# Changes to a nanobody against acylphosphatase

The target was acylphosphatase from Bacillaceae.

Target sequence: MKRVHVIVEGRVQGVGFRYFVQHEALKRQLTGWVKNNDDGTVEMEVQGNESALQLFLDTIEAGTMFAKVARMHIEPRDVRSDEKQFRIMYGSGF

Starting nanobody, numbered sequentially: QVQLQESGGGLVQPGGSLRLSCAASGLSISGASLSWYRQAPGKERELVATTNDLPNRPQYADSVKGRFTISRDNAKNTVSLQMNSLKPEDTAVYYCNLFRYRPGSLDDYWGQGTQVTVSS

Every structure and every shift in binding described here came from computation, not experiment.

## R57Y

R57Y, in CDR2, was expected to enhance affinity. Neither arginine nor tyrosine made a steady target contact, so the contacts did not explain the gain. Nearby, binder Leu54 traded its backbone hydrogen bond to target His73 for packing against that residue, and binder Pro55 lost contact with it. The change was carried forward.

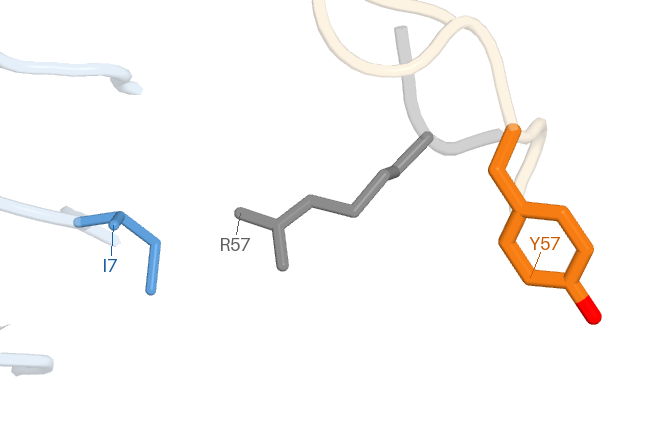
R57Y near target Ile7, with the old side chain gray, the new one orange and the target's residues blue. The close-ups each come from a single predicted structure, whose polar contacts are dashed; a bond that most other predictions lack is treated as absent in the text.

## P58G and D108E

Pairing P58G in CDR2 with D108E in CDR3 raised predicted affinity over the best design so far. Binder position 58 had no steady contact either way, while Glu108 kept the salt bridge to target Lys2 but lost the aspartate's packing there. Binder Tyr57 now hydrogen-bonded to and lay against target Glu75. A flexible glycine next door may have let it settle, although neither change was tested alone. Both were kept.

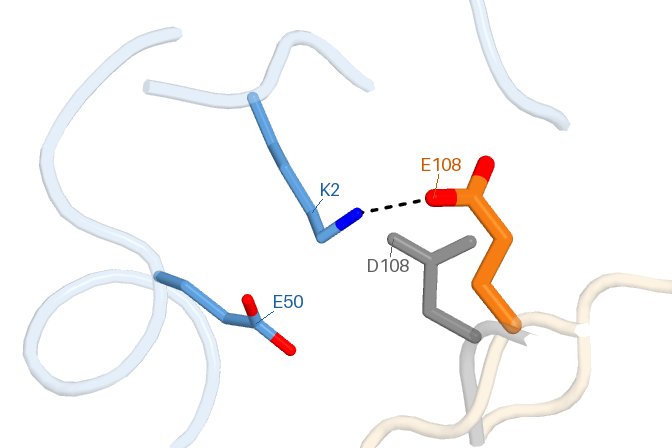
D108E with target Lys2 and Glu50.

## Y57W and Q59V

Two CDR2 changes, Y57W and Q59V, were together expected to reduce affinity. Trp57 still rested on target Glu75 but lost the tyrosine's hydrogen bond. Val59 packed against target Arg77, which the glutamine had only grazed. Losing polar groups beside these charged residues may have been costly, but the two effects could not be separated. Both changes were dropped.

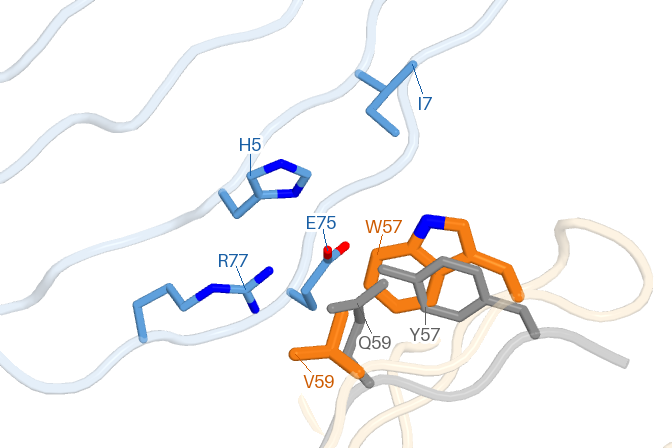
Y57W and Q59V with target His5, Ile7, Glu75 and Arg77.

## F99L

F99L, in CDR3, was expected to enhance affinity. Phenylalanine had touched target Val4 and Pro76, whereas leucine lay against the neighboring strand residues Glu75 and Pro76. The binder's framework Tyr37 also gained contact with Pro76, and its Leu106 with target Leu57. The smaller hydrophobic side chain perhaps let the surfaces fit more closely. This became the best design so far.

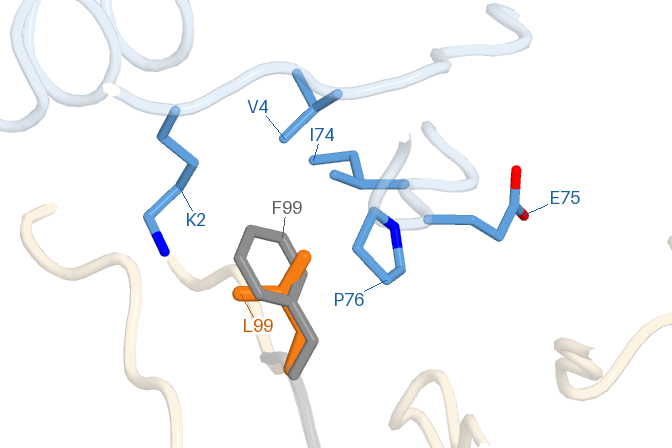
F99L with target Lys2, Val4, Ile74, Glu75 and Pro76.

## N97Y

With N97Y, at the base of CDR3, predicted affinity stayed about the same. The asparagine had scarcely reached target Pro76; tyrosine packed against it and hydrogen-bonded to target Lys2. Framework Leu47 of the binder also met Pro76. These added contacts brought no clear benefit, and Asn97 stayed.

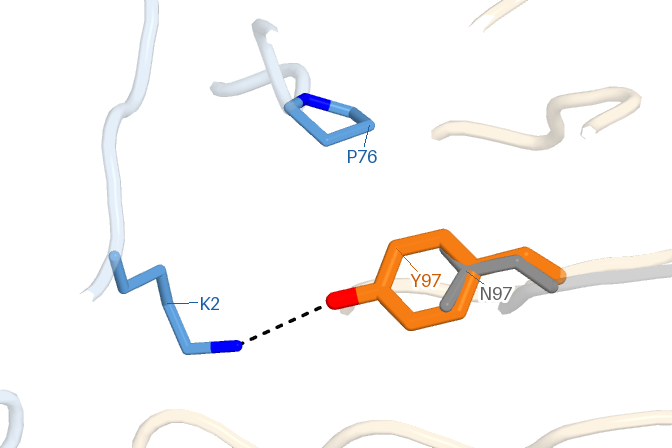
N97Y with target Lys2 and Pro76.

## S33A

The CDR1 change S33A was expected to leave affinity essentially unchanged. Both serine and alanine sat against target Glu75, suggesting that the hydroxyl contributed little. Serine was retained.

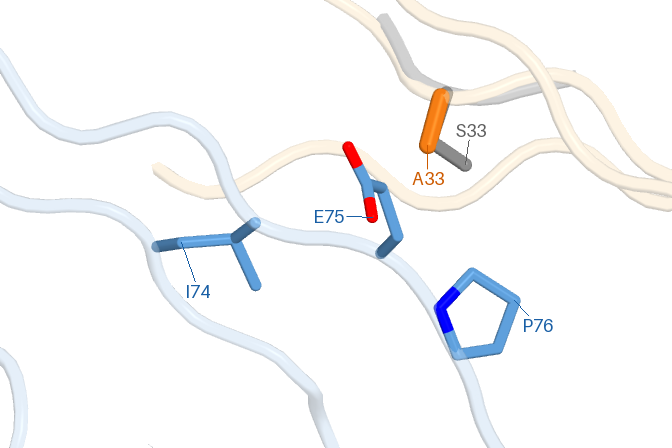
S33A with target Ile74, Glu75 and Pro76.

## N52G and N56D

Combining N52G and N56D in CDR2 made little difference to predicted affinity. Asn52 had packed on and hydrogen-bonded to target Glu75, while glycine bonded to it through the backbone. Binder position 56 remained without a steady contact.

Binder Tyr57 lost its packing on Glu75 and a hydrogen bond to target Arg77, but gained target His5 and Ile7. Binder Leu54 also reached Ile7, while Tyr37 left target Pro76. Gains and losses apparently balanced, and neither change was kept.

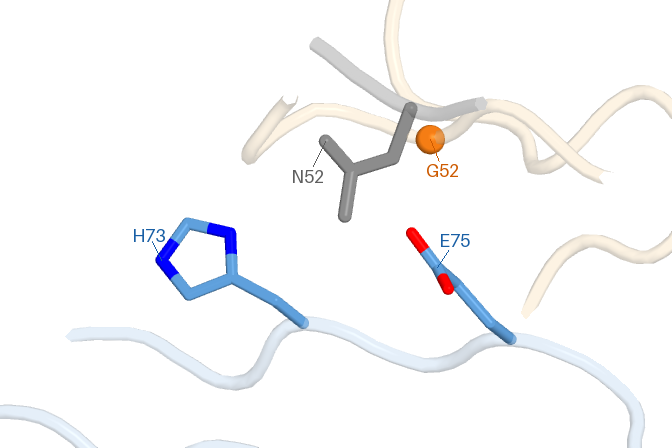
N52G with target His73 and Glu75.

## P103L and G104L

P103L and G104L, adjacent in CDR3, were expected to reduce affinity sharply. Pro103 had only brushed target Asp58 and Glu61, whereas Leu103 packed on Asp58. Leu104 kept the glycine's backbone hydrogen bond to Asp58 and added one to target Gln54, and binder Tyr101 gained a bond to Glu61.

The contacts therefore did not account for the loss. Proline and glycine have unusual backbone preferences, so replacing both may have strained the loop beside the target helix. The pair was discarded.

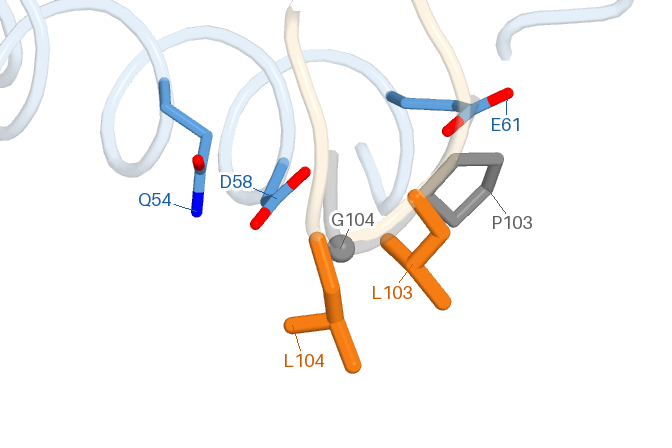
G104L and P103L with target Gln54, Asp58 and Glu61.

## S33A and D53E

No appreciable shift in affinity was predicted for S33A in CDR1 combined with D53E in CDR2. Alanine again preserved the contact with target Glu75. The longer Glu53 hydrogen-bonded to target His73, where aspartate had made no steady contact. However, binder Asn52 lost its packing on Glu75 and Tyr57 its bond to target Arg77, possibly offsetting that addition. Neither change was adopted.

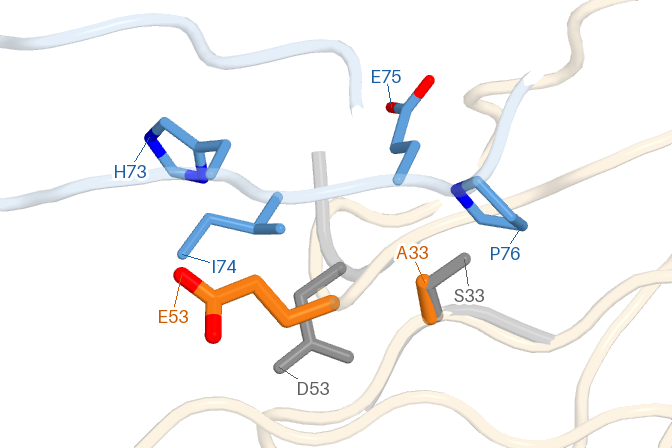
S33A and D53E with target His73, Ile74, Glu75 and Pro76.

## Y101R and L106V

The CDR3 pair Y101R and L106V was expected to reduce affinity greatly. Tyr101 had packed against target Leu57, Met72 and Ile74 while hydrogen-bonding to Asp58. Leu106 had covered Leu53, Gln54 and Leu57 on the target helix.

The variant could not be placed reliably on the target, so its contacts were unknown. Putting a charge on a hydrophobic patch and shortening a packing side chain could each have contributed. Both original residues stayed.

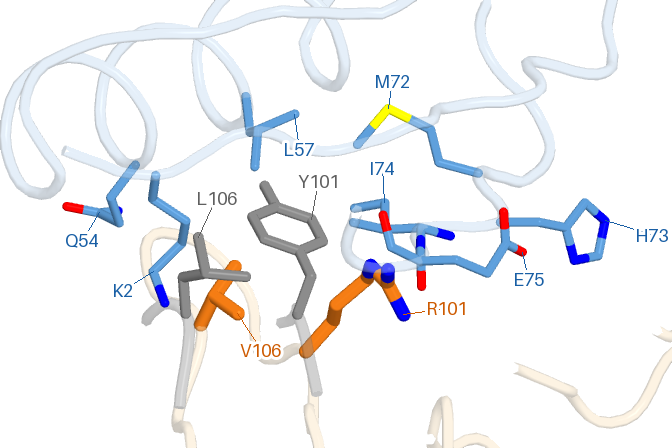
Y101R and L106V laid onto the earlier design's pose, with target Lys2, Gln54, Leu57, Met72, His73, Ile74 and Glu75.

## N52G

On its own, N52G in CDR2 was expected to have little effect on affinity. A backbone hydrogen bond again replaced the asparagine's contacts with target Glu75. Binder Asp53 gained packing and a hydrogen bond with target His73, and binder Leu54 reached target Ile7. Meanwhile, Tyr57 lost its packing on target Glu75 and its bond to Arg77, and Tyr37 left Pro76. CDR2 seemed to have comparable ways of meeting these strands, and Asn52 was retained.

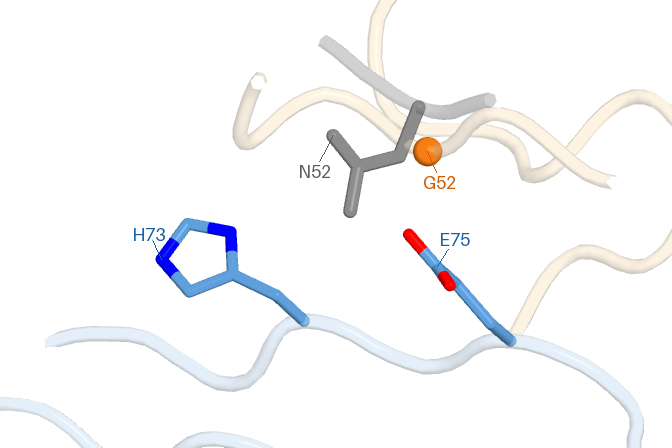
N52G with target His73 and Glu75.

## P103R

Predicted affinity held steady with P103R in CDR3. Where proline had made only glancing contact, arginine formed a salt bridge with target Glu61, and binder Tyr101 also bonded to that glutamate. Surface salt bridges often yield little because both charges are already well hydrated. The change was not kept, but it suggested that proline was dispensable here.

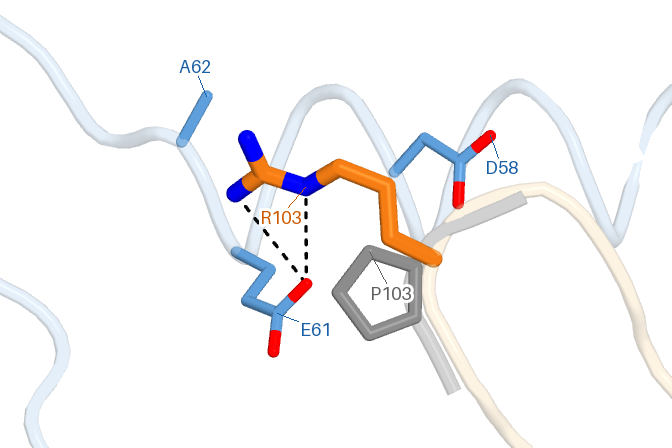
P103R with target Asp58, Glu61 and Ala62.

## G104I

G104I, in CDR3, was expected to reduce affinity. The backbone hydrogen bond to target Asp58 survived, so no lost contact explained the result. Together with the earlier variant containing Leu104, this suggested that the loop needed glycine's small size or backbone freedom. Gly104 stayed.

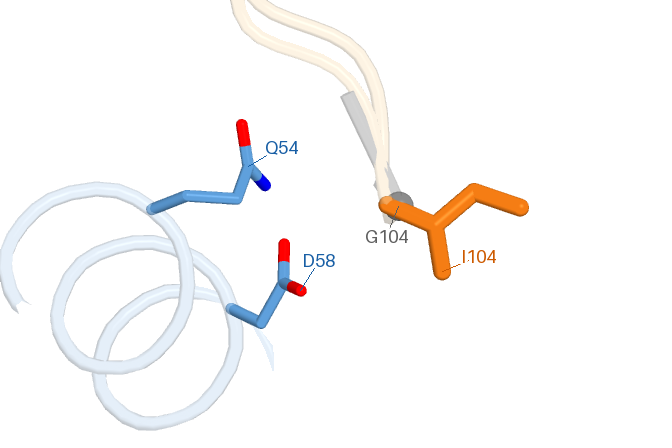
G104I with target Gln54 and Asp58.

## Y57R

Restoring arginine in CDR2 with Y57R left predicted affinity about level. Tyrosine had packed on target Glu75 and hydrogen-bonded to Glu75 and Arg77. Arginine kept the packing, formed a salt bridge with Glu75 and bonded to target His5, but brought its positive charge close to Arg77. Binder Leu99 also lost contact with Glu75.

The starting arginine had made no steady contact, so tyrosine's earlier advantage apparently depended on the rest of the binder. Tyr57 was retained.

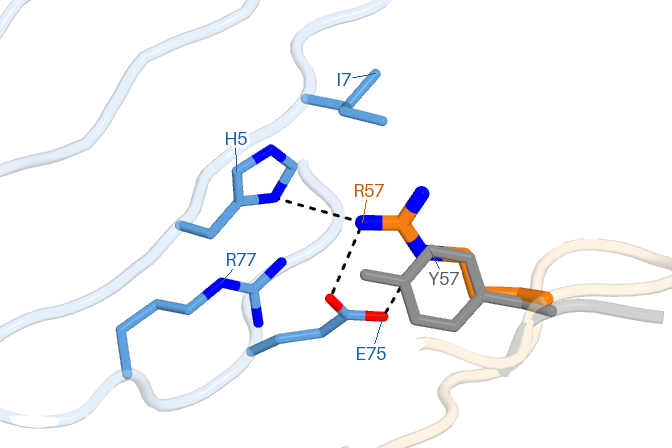
Y57R with target His5, Ile7, Glu75 and Arg77.

## Y101E and P103L

A large drop in affinity was predicted for Y101E with P103L, both in CDR3. No dependable bound arrangement emerged. Glutamate removed the ring that had covered target Leu57, Met72 and Ile74, and could have repelled target Asp58. Pro103 had made little contact, but Leu103 had also appeared in another strongly weakened variant, so the loss could not be assigned to Glu101 alone. Both changes were dropped.

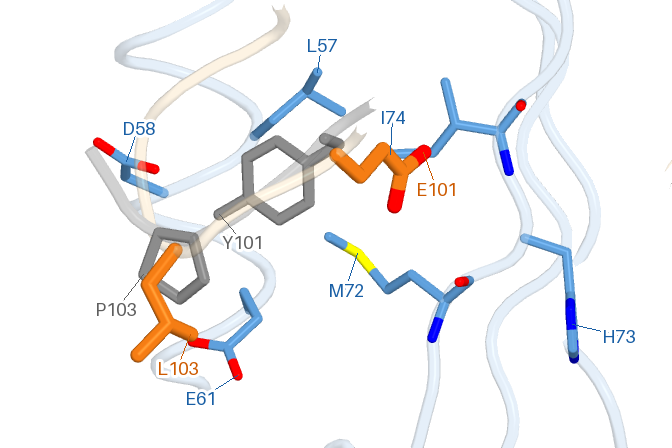
Y101E and P103L laid onto the earlier design's pose, with target Leu57, Asp58, Glu61, Met72, His73 and Ile74.

## L106W

Enlarging a CDR3 side chain with L106W was expected to reduce affinity. Tryptophan kept the leucine's contacts with target Leu53, Gln54 and Leu57, added Val4 and Glu50, and hydrogen-bonded to Glu50. Binder Gly104 gained a backbone bond to target Gln54, while Asn52 lost packing on Glu75. The contacts gave no clear explanation, though the large ring may have crowded the site. Leucine stayed.

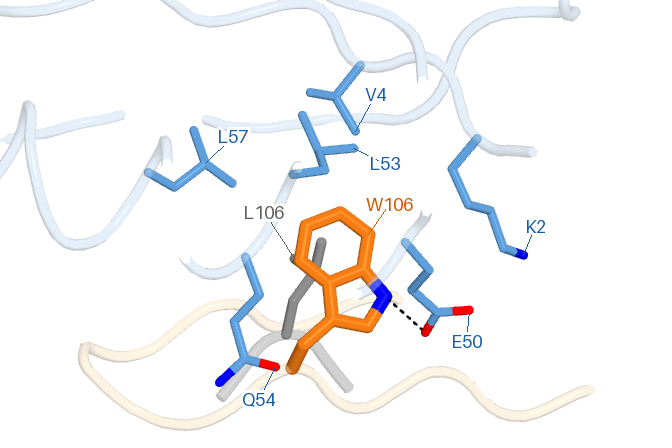
L106W with target Lys2, Val4, Glu50, Leu53, Gln54 and Leu57.

## L99V and G104I

Together, the CDR3 changes L99V and G104I were expected to reduce affinity severely. Leu99 had packed on target Glu75 and Pro76, and Gly104 had bonded to Asp58, but the variant's position on the target was too uncertain to assign contacts. The loss exceeded that of G104I alone, suggesting that the shorter valine added to it, at least in this combination. Neither change was kept.

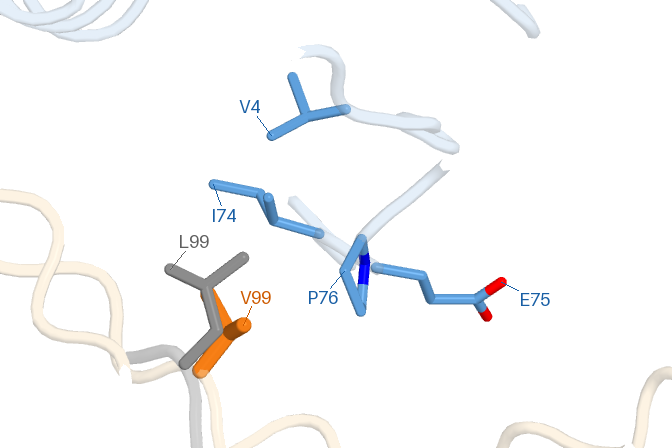
L99V with target Val4, Ile74, Glu75 and Pro76.

## The final design

The best design overall carried R57Y, P58G, F99L and D108E. It was expected to bind far more strongly than the starting nanobody, and its interface was modelled with confidence.

Final sequence: QVQLQESGGGLVQPGGSLRLSCAASGLSISGASLSWYRQAPGKERELVATTNDLPNYGQYADSVKGRFTISRDNAKNTVSLQMNSLKPEDTAVYYCNLLRYRPGSLDEYWGQGTQVTVSS

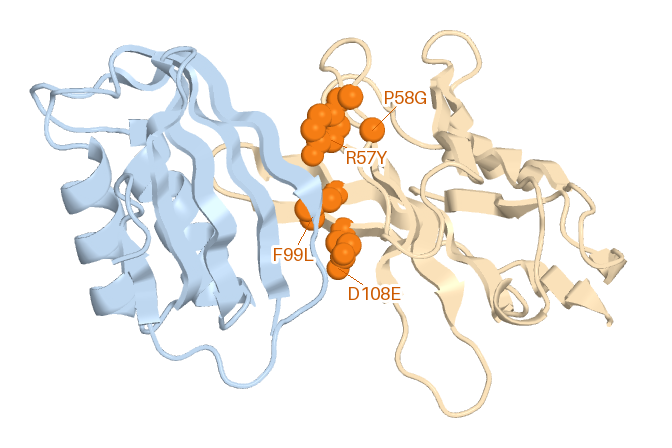
The final complex, with the target pale blue, the binder pale orange and the side chains that differ from the start shown as orange spheres.

## What this target wants from a binder

The predictions favored a CDR3 that fitted closely against the target's helix and adjacent strand. Binder Tyr101 offered a ring to target Leu57, Met72 and Ile74 and a hydrogen bond to Asp58. Leucine suited binder position 106, against the helix, and position 99, against target Glu75 and Pro76. Glycine was preferred at 104, and an acidic residue at 108 paired with target Lys2.

Around target Glu75 and Arg77, the predictions favored side chains able both to pack and to hydrogen-bond, such as binder Tyr57, with Gly58 beside it. Arg57 served about equally well in the final background, and binder positions 33, 52 and 97 tolerated the changes tried. Framework Tyr37 and Leu47 extended the interface over target Pro76 to Asp78.

The predictions argued against bulk at binder position 104 and tryptophan at 106. Charged residues at 101, leucine at 103, valine at 59, 99 or 106, and tryptophan at 57 also fared poorly, though each was tested only in combination. Extra contacts alone did not reliably improve predicted affinity.